# Reading an antibody interface, swap by swap

A lone glutamate, sitting in a loop just before a β-strand, stands out in a site otherwise made largely of uncharged strand residues. It belongs to the target, a bacterial spore germination immunoglobulin-like domain-containing protein from Mesorhizobium.

Target sequence: MEVTVRGTLPVGDTTENVTYFILDTAKRAIVGQVILPKAVPRSLAVSLTVKVPSTAGSLAIGTFDDGGNFQVASFLRVEIPAVDPSADRSDGAVGPSGR

The binder is an antibody Fv, the paired variable domains of a heavy chain (HC) and a light chain (LC).

Starting design: VH: QVQLVQSGAEVKKPGSSVKVSCKASGYKFTGNAMHWVRQAPGQGLEWMGEIIIGWDYTDYNQRFKGRVTITADESTSTAYMELSSLRSEDTAVYYCARSPFSRQHYFDIWGQGTLVTVSS VL: DIVMTQTPLSLSVTPGQPASISCRSSQSLVYYGDNFNLHWYLQKPGQSPQLLIYELSKRASGVPDRFSGSGSGTDFTLKISRVEAEDVGVYYCMQIRQSPRTFGQGTKLEIK

Modelled complex:
Amino acid sequence: MEVTVRGTLPVGDTTENVTYFILDTAKRAIVGQVILPKAVPRSLAVSLTVKVPSTAGSLAIGTFDDGGNFQVASFLRVEIPAVDPSADRSDGAVGPSGR
Amino acid sequence: QVQLVQSGAEVKKPGSSVKVSCKASGYKFTGNAMHWVRQAPGQGLEWMGEIIIGWDYTDYNQRFKGRVTITADESTSTAYMELSSLRSEDTAVYYCARSPFSRQHYFDIWGQGTLVTVSS
Amino acid sequence: DIVMTQTPLSLSVTPGQPASISCRSSQSLVYYGDNFNLHWYLQKPGQSPQLLIYELSKRASGVPDRFSGSGSGTDFTLKISRVEAEDVGVYYCMQIRQSPRTFGQGTKLEIK
């Protein structure tokens, strides 16, 4: 199924891409990812679709720190469509398409 | 010191399988990604797939899907790549390479490589 | 798959002279206006590959400032301002814009 990742990227301190992971919190499994730039010099609004397994449950989005702990990206949210009209439209901003 | 140490060279017959190990030291194994890249003699580099350590996640190059399995053992800080149904074309040096989990997918630490020779 | 094409495939350079290696992608690597989905690796003779340039233009730790990376869209360049004997090896570009990750076919740099 397709989900929408939406929010506003905060201003970053470096010009680099950041990988955000979508977790199925019940399964403790990564079900999707999106690579987004750090917003420099000003914040950046984002709205994109990401394909996740249809069995995915409660979803969170964030990054992993050097200790392997998941850090929720509170400036992003994952919206599961209640009335998604079609799965054939995918213009997702997934950098690596297999990720 | 951060390093990746791979298992030794192997000679295999067509149709068999090989499992290459990659032991990590000097950093936290859990939370980082491990990649596998191969290089046939006199050829370029080919990405095989990745695992994210500590989570139920693998991604394989479609070229190898069905023949490659990437696993990890957190208790020994060791990643594994298994390639099945070997052919002569699979003769190559196999590398493991680390990428930081929260950063871009660049490979900042590489193993020394493992030569796998497939001959009849 | 995104195909990465390097030119030249082989390069012979007198020490102290500049070198330039081109990498071209079959699709744009730009995403949200950023072009940071390209990395360069150097494989010295008999060694594993090593990270040289990451995110288009950032030098990896210990890489001399005579190495620089640039480009955008589909066209990328690695430059060496003054080639040294230690620079011998094969240079690879790699894209991460989409899975699978793909490398260029390599550019072999030789001295003289």

Every structure and binding outcome here is a computer prediction, not a measurement. Each candidate is made from the incumbent, the best design so far, and compared with it. Binder residues are marked HC or LC, and numbering runs sequentially along each chain instead of following an antibody scheme.

## 1. HC Phe101Lys, HC Gln104Asn and LC Tyr31Leu

What happens when CDR-H3 takes HC Phe101Lys and HC Gln104Asn, and CDR-L1 takes LC Tyr31Leu?

Prediction: The modelled interaction gets stronger, and this candidate becomes the incumbent.

The starting design has no reliable placement on the target, whereas this one settles into position. HC Asn104 rests against target Thr19 and hydrogen-bonds to it through its own backbone. HC Lys101 grazes target Phe21, Phe64 and Asp65, while LC Leu31 brushes target Ile35. Shedding two aromatic rings and shortening an amide side chain may let the loops approach the strands, but no single swap can be credited.

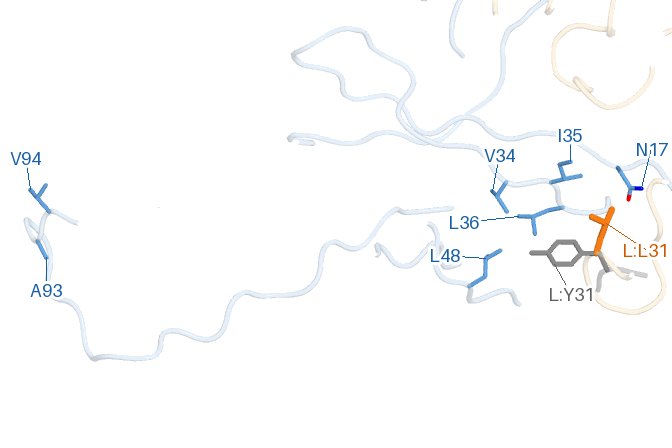
LC Tyr31Leu, with the old side chain in gray, the new one in orange, and target residues including Asn17, Ile35 and Leu36 in blue. Throughout, dashed lines are the polar contacts of just the one model drawn; the text follows the consensus of the predictions, so the two can differ.

## 2. HC Tyr57Leu

How does HC Tyr57Leu, which trades a phenol for a branched hydrocarbon in CDR-H2, affect the design?

Prediction: It weakens the modelled interaction, so the incumbent stays.

HC Tyr57 lies against target Ile30 and hydrogen-bonds to target Gln33. Leucine is still hydrophobic, but it is shorter and has no hydroxyl, and the candidate cannot be placed with confidence. Tyrosine probably suits this spot because it can serve a nonpolar and a polar neighbour at once.

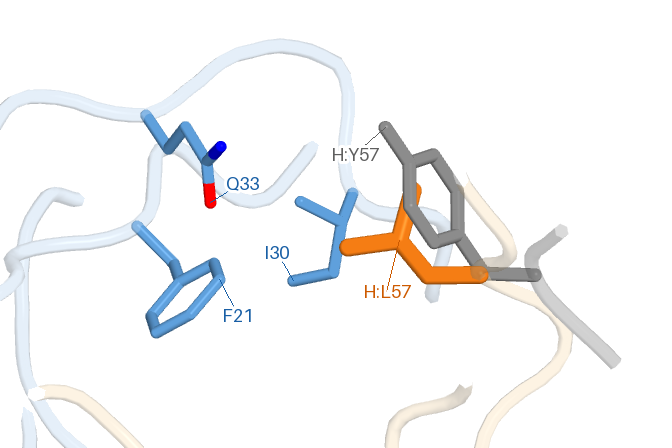
HC Tyr57Leu beside target Phe21, Ile30 and Gln33.

## 3. HC Thr30Ser, HC Glu50Asn and HC Ile52Val

What follows from three smaller side chains, HC Thr30Ser in CDR-H1 with HC Glu50Asn and HC Ile52Val in CDR-H2?

Prediction: The modelled interaction gets weaker, and none of the swaps is kept.

In the incumbent, HC Ile52 sits against target Phe21 and Ile30, HC Glu50 just reaches target Gln33, and HC Thr30 makes no lasting contact. The candidate has no dependable binding geometry. Valine may be too short to cover that hydrophobic patch, although the other two swaps could also contribute.

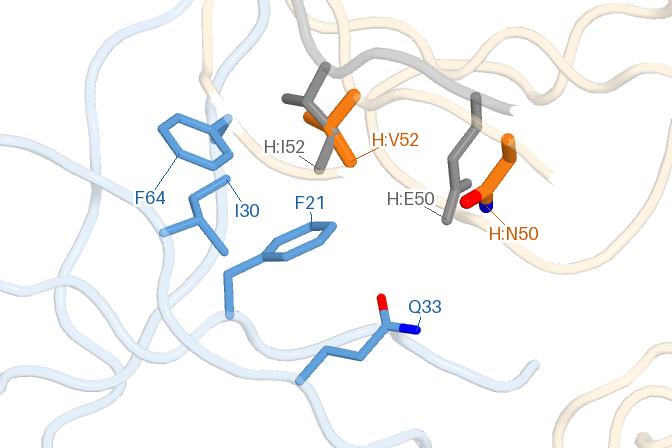
HC Ile52Val and HC Glu50Asn with target Phe21, Ile30, Gln33 and Phe64.

## 4. HC Trp55Lys and LC Arg101Thr

Where does the design stand after HC Trp55Lys in CDR-H2 and LC Arg101Thr in CDR-L3?

Prediction: Its modelled interaction is far weaker. The incumbent holds.

HC Trp55 spreads across target Leu23, Arg28, Ala29, Ile30 and Phe64, a mostly nonpolar surface well suited to a broad indole ring. Lysine is narrow and would bring a positive charge near target Arg28, and no convincing complex emerges. LC Arg101 only skims target Gln33, which makes the lost tryptophan the likelier cause, though the two effects are not separated.

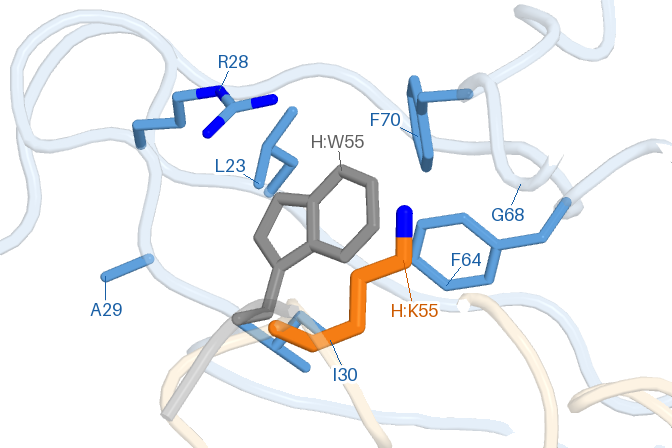
HC Trp55Lys, laid onto the earlier design's pose, among target residues including Leu23, Arg28, Ile30 and Phe64.

## 5. HC Trp55Asp

What does an acidic side chain do at the same position, with HC Trp55Asp as the only swap?

Prediction: The modelled interaction weakens, and the candidate is set aside.

Once more the binder lacks a reliable placement. Aspartate could in principle pair with target Arg28, but it cannot cover the hydrophobic residues nearby. This swap isolates HC position 55 and suggests that the large nonpolar face of tryptophan is what matters there.

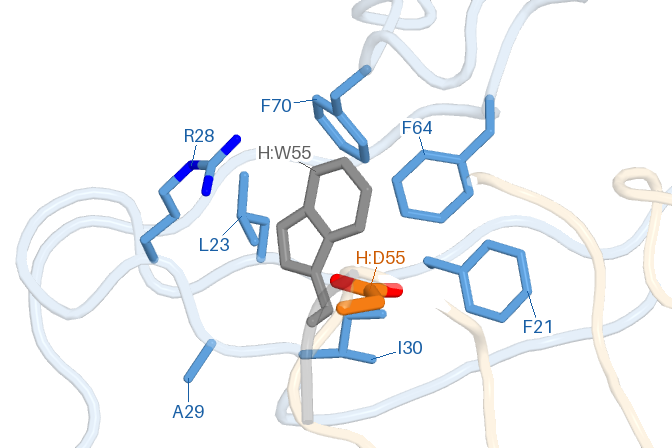
HC Trp55Asp, superimposed on the earlier design's pose, with target Leu23, Arg28, Ala29, Ile30 and Phe64.

## 6. HC Arg103Trp, LC Asn35Tyr and LC Arg101Thr

How does a candidate fare with HC Arg103Trp in CDR-H3, LC Asn35Tyr in CDR-L1 and LC Arg101Thr in CDR-L3?

Prediction: A much weaker modelled interaction leaves the incumbent in place.

HC Arg103 leans on target Glu16, the loop glutamate, and forms a salt bridge with it. Tryptophan cannot supply that charge and adds rigid bulk. LC Asn35 has no stable contact to lose, and LC Arg101 only a marginal one. The missing salt bridge may contribute, but with three swaps and no trustworthy structure, the cause stays open.

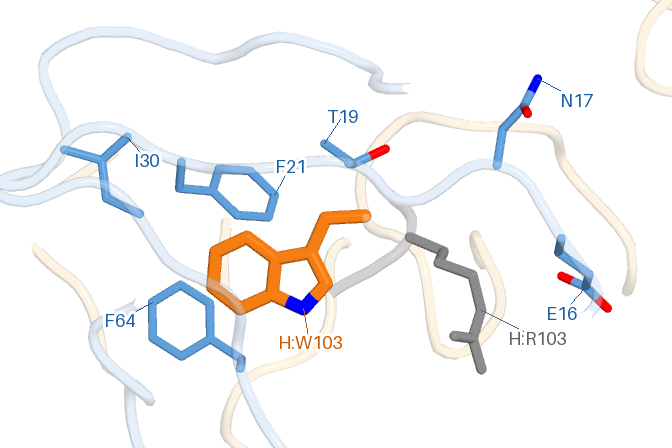
HC Arg103Trp with target residues including Glu16, Asn17 and Thr19.

## 7. LC Tyr32Leu

What is the effect of LC Tyr32Leu, a single swap in CDR-L1?

Prediction: The modelled interaction becomes far weaker, so the tyrosine remains.

LC Tyr32 nestles against target Pro37, Leu44 and Val46 and hydrogen-bonds to the backbone of target Ser47. With leucine, the binder finds no well-defined position. The ring seems to fill a hydrophobic patch while holding its hydroxyl within reach of the main chain, a double role that leucine cannot play.

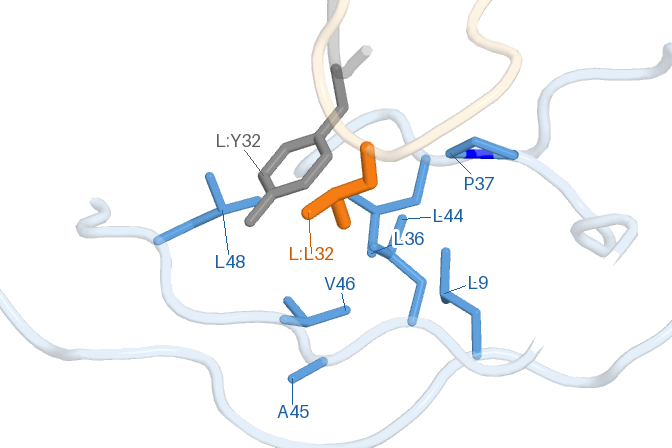
LC Tyr32Leu among target residues including Leu36, Pro37, Leu44, Val46 and Leu48.

## 8. LC Asn37His

What changes when LC Asn37His replaces an amide with an imidazole in CDR-L1?

Prediction: The modelled interaction is essentially unchanged, and the swap is not adopted.

LC Asn37 hydrogen-bonds to target Asn17, whereas histidine rests on target Ile35 instead. Elsewhere, LC Tyr32 loses its packing against target Pro37. The new contact appears roughly to offset what is given up.

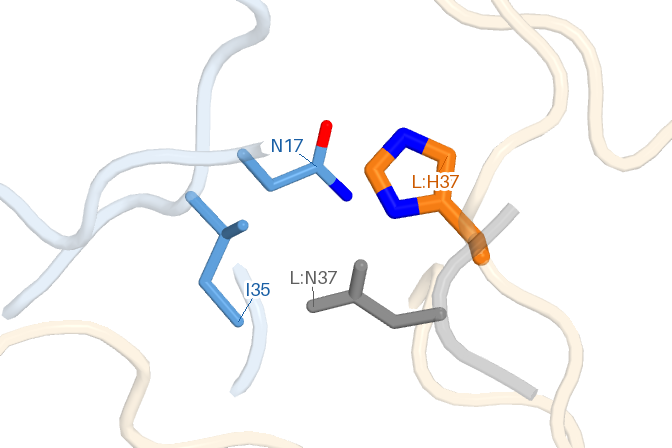
LC Asn37His with target Asn17 and Ile35.

## 9. HC Ile52Leu and HC Pro100Lys

What comes of combining HC Ile52Leu in CDR-H2 with HC Pro100Lys in CDR-H3?

Prediction: Together they strengthen the modelled interaction, and both carry forward.

The contacts do not explain the gain. HC Ile52 meets target Phe21 and Ile30, leucine here meets only Phe21, and neither residue at HC position 100 touches the target consistently. Different branching at HC position 52 or a backbone freed from proline might help, but neither swap is tested alone.

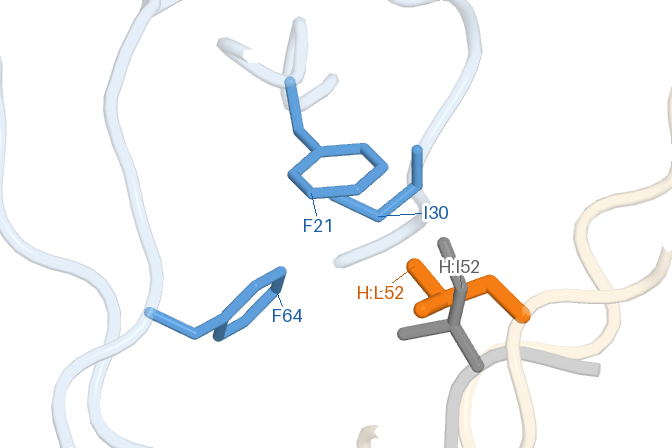
HC Ile52Leu near target Phe21, Ile30 and Phe64.

## 10. HC Gly31Ala

How does the design respond to one added methyl group, HC Gly31Ala in CDR-H1?

Prediction: The modelled interaction grows stronger, making this candidate the incumbent.

Glycine has no persistent contact, while alanine lightly touches the target loop residues Asp66 and Gly68. HC Lys101 also comes to lie against target Phe64. Because alanine restricts the backbone more than glycine does, the benefit may come partly from steadying CDR-H1 and its neighbours.

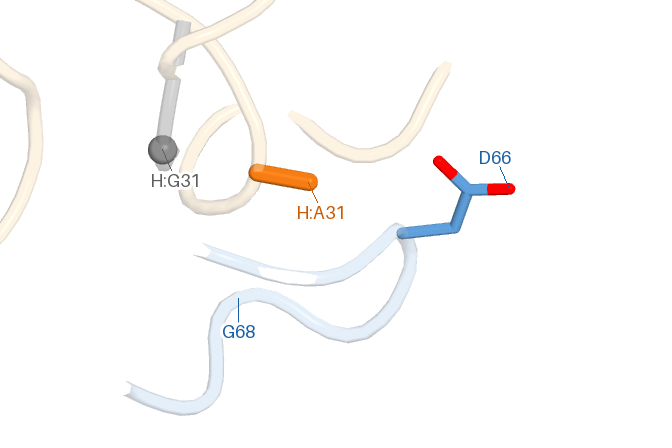
HC Gly31Ala next to target Asp66 and Gly68.

## 11. HC Leu52Phe

What happens when HC Leu52Phe brings another aromatic ring into CDR-H2?

Prediction: The modelled interaction weakens sharply, and leucine stays.

In the current incumbent, HC Leu52 fits against target Phe21, Ile30 and Phe64. Phenylalanine keeps only the first two. HC Tyr57 gains a hydrogen bond to target Gln33 but comes away from target Val31 and Gly32, and HC Asn104 loses its packing against target Thr19. The ring is probably too bulky, disturbing its neighbours even though its chemistry matches the patch.

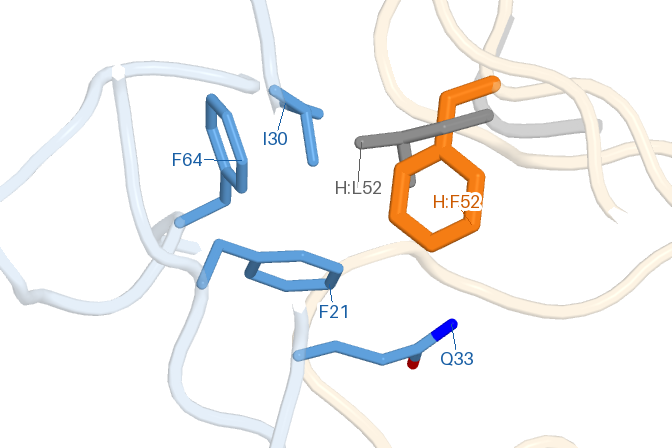
HC Leu52Phe with target Phe21, Ile30, Gln33 and Phe64.

## 12. HC Leu52Trp

How does an indole, introduced by HC Leu52Trp, compare with the incumbent's leucine?

Prediction: It gives a far weaker modelled interaction and is discarded.

Where leucine contacts three hydrophobic target residues, tryptophan leaves the binder without a credible placement. Both aromatic swaps point to limited room at HC position 52, where shape seems to count for more than added hydrophobic area.

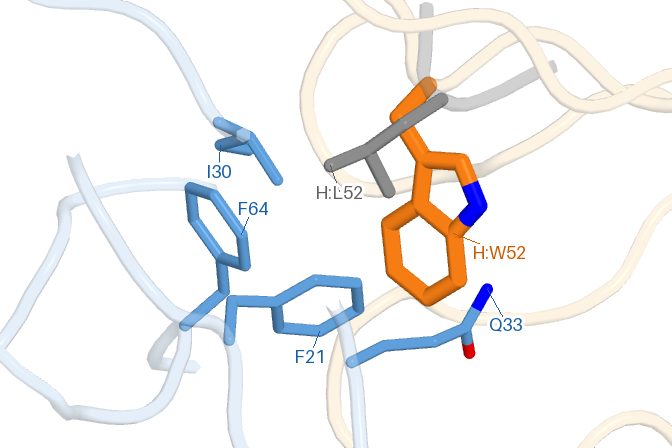
HC Leu52Trp alongside target Phe21, Ile30, Gln33 and Phe64.

## 13. HC Lys28Tyr, HC Ala31Asn and HC Ser102Thr

What results from HC Lys28Tyr and HC Ala31Asn in CDR-H1, together with HC Ser102Thr in CDR-H3?

Prediction: The modelled interaction comes out weaker, and the incumbent is retained.

HC Lys28 hydrogen-bonds to the backbone of target Gly67, while tyrosine finds no regular partner. HC Asn31 brushes target Gly68 but misses Asp66. HC Ser102 shares a main-chain hydrogen bond with target Thr19, whereas threonine only grazes target Thr19 and Phe64. Packing is also lost between HC Leu52 and target Phe64, and between LC Ile96 and target Ile35. These losses plausibly add up, though the share of each swap is unknown.

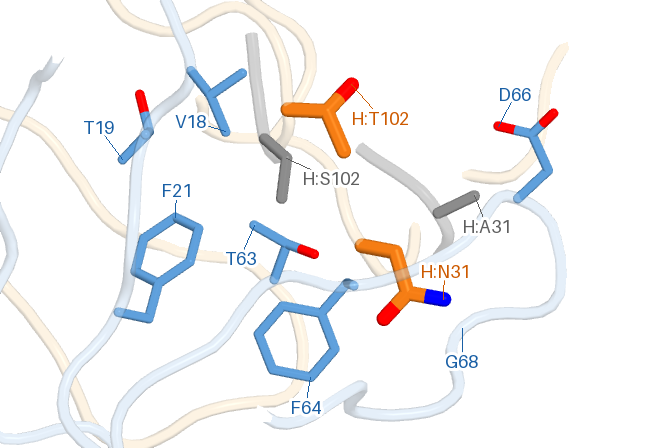
HC Ser102Thr and HC Ala31Asn with target residues including Thr19, Phe64, Asp66 and Gly68.

## 14. HC Arg103His

Which way does HC Arg103His, alone in CDR-H3, move the design?

Prediction: Toward a stronger modelled interaction. This candidate takes over as incumbent.

HC Arg103 makes a salt bridge with target Glu16 and a hydrogen bond to the backbone of target Asn17. Histidine instead hydrogen-bonds to target Glu16 and lies against both it and target Val18. HC Lys28 also gains packing against target Gly67. A compact polar ring apparently fits well enough to outweigh the loss of the salt bridge.

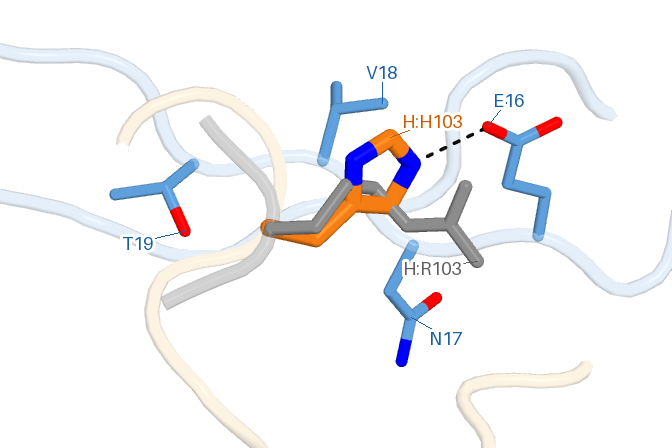
HC Arg103His beside target Glu16, Asn17, Val18 and Thr19.

## 15. HC Lys101Glu and LC Glu55Arg

What do two charge reversals, HC Lys101Glu in CDR-H3 and LC Glu55Arg in CDR-L2, produce?

Prediction: The modelled interaction gets much weaker, and neither swap is kept.

HC Lys101 lies against target Phe64, but glutamate holds no contact. LC Glu55 rests on target Glu16 and hydrogen-bonds to the backbone of target Asn17, and arginine exchanges these contacts for a salt bridge with Glu16.

The binder also shifts. HC Tyr57 now meets target Gln33, LC Leu31 meets target Ile35, and the HC His103 backbone bonds to target Thr19. However, HC His103 loses its hold on target Glu16, and HC Ser102 loses its main-chain bond to target Thr19. The new charge pair and contacts seem too little to repay this disruption, which either swap could drive.

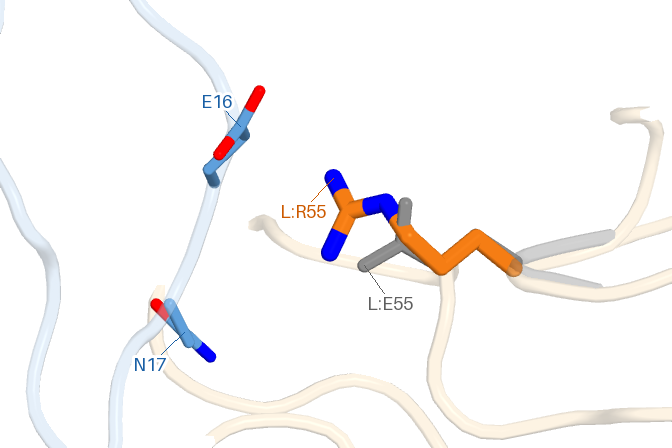
LC Glu55Arg with target Glu16 and Asn17, the old binder laid onto the new pose.

## The resulting design

Candidate 14 is the best overall, with a far stronger modelled interaction than the starting design and a confidently predicted interface. It carries HC Gly31Ala, HC Ile52Leu, HC Pro100Lys, HC Phe101Lys, HC Arg103His, HC Gln104Asn and LC Tyr31Leu.

Final design: VH: QVQLVQSGAEVKKPGSSVKVSCKASGYKFTANAMHWVRQAPGQGLEWMGEILIGWDYTDYNQRFKGRVTITADESTSTAYMELSSLRSEDTAVYYCARSKKSHNHYFDIWGQGTLVTVSS VL: DIVMTQTPLSLSVTPGQPASISCRSSQSLVLYGDNFNLHWYLQKPGQSPQLLIYELSKRASGVPDRFSGSGSGTDFTLKISRVEAEDVGVYYCMQIRQSPRTFGQGTKLEIK

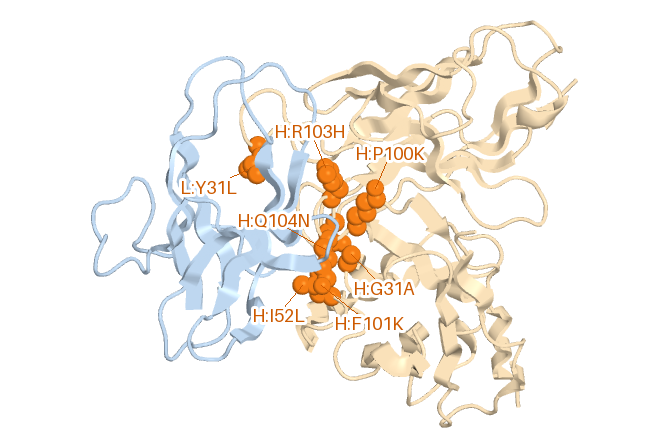
The whole final complex, with the target in pale blue, the binder in pale orange, and side chains that differ from the start as orange spheres.

## What this target wants from a binder

The predictions favor well-fitted cover for two hydrophobic patches. Around target Phe21, Ile30 and Phe64, that means a broad tryptophan at HC 55, a medium-sized leucine at HC 52 and a tyrosine at HC 57, with HC Lys101 alongside. Around target Pro37, Leu44 and Val46, it means a tyrosine at LC 32, which also bonds to the target backbone.

Along target Thr15 to Thr19, the favored design uses hydrogen bonds. HC His103 engages target Glu16, and HC Ser102 and HC Asn104 hold target Thr19 through their backbones. HC His105, LC Asn37 and LC Glu55 bond to target Asn17, and LC Lys58 to target Thr15. At the target loop from Asp66 to Gly68, it offers a small alanine at HC 31 and a hydrogen-bonding lysine at HC 28.

The predictions disfavor charge at HC 55, aromatic bulk at HC 52, and leucine in place of tyrosine at HC 57 or LC 32. They also argue against reversing the charges at HC 101 and LC 55 together. Near target Glu16, they favor close packing and intact hydrogen bonds over a salt bridge for its own sake.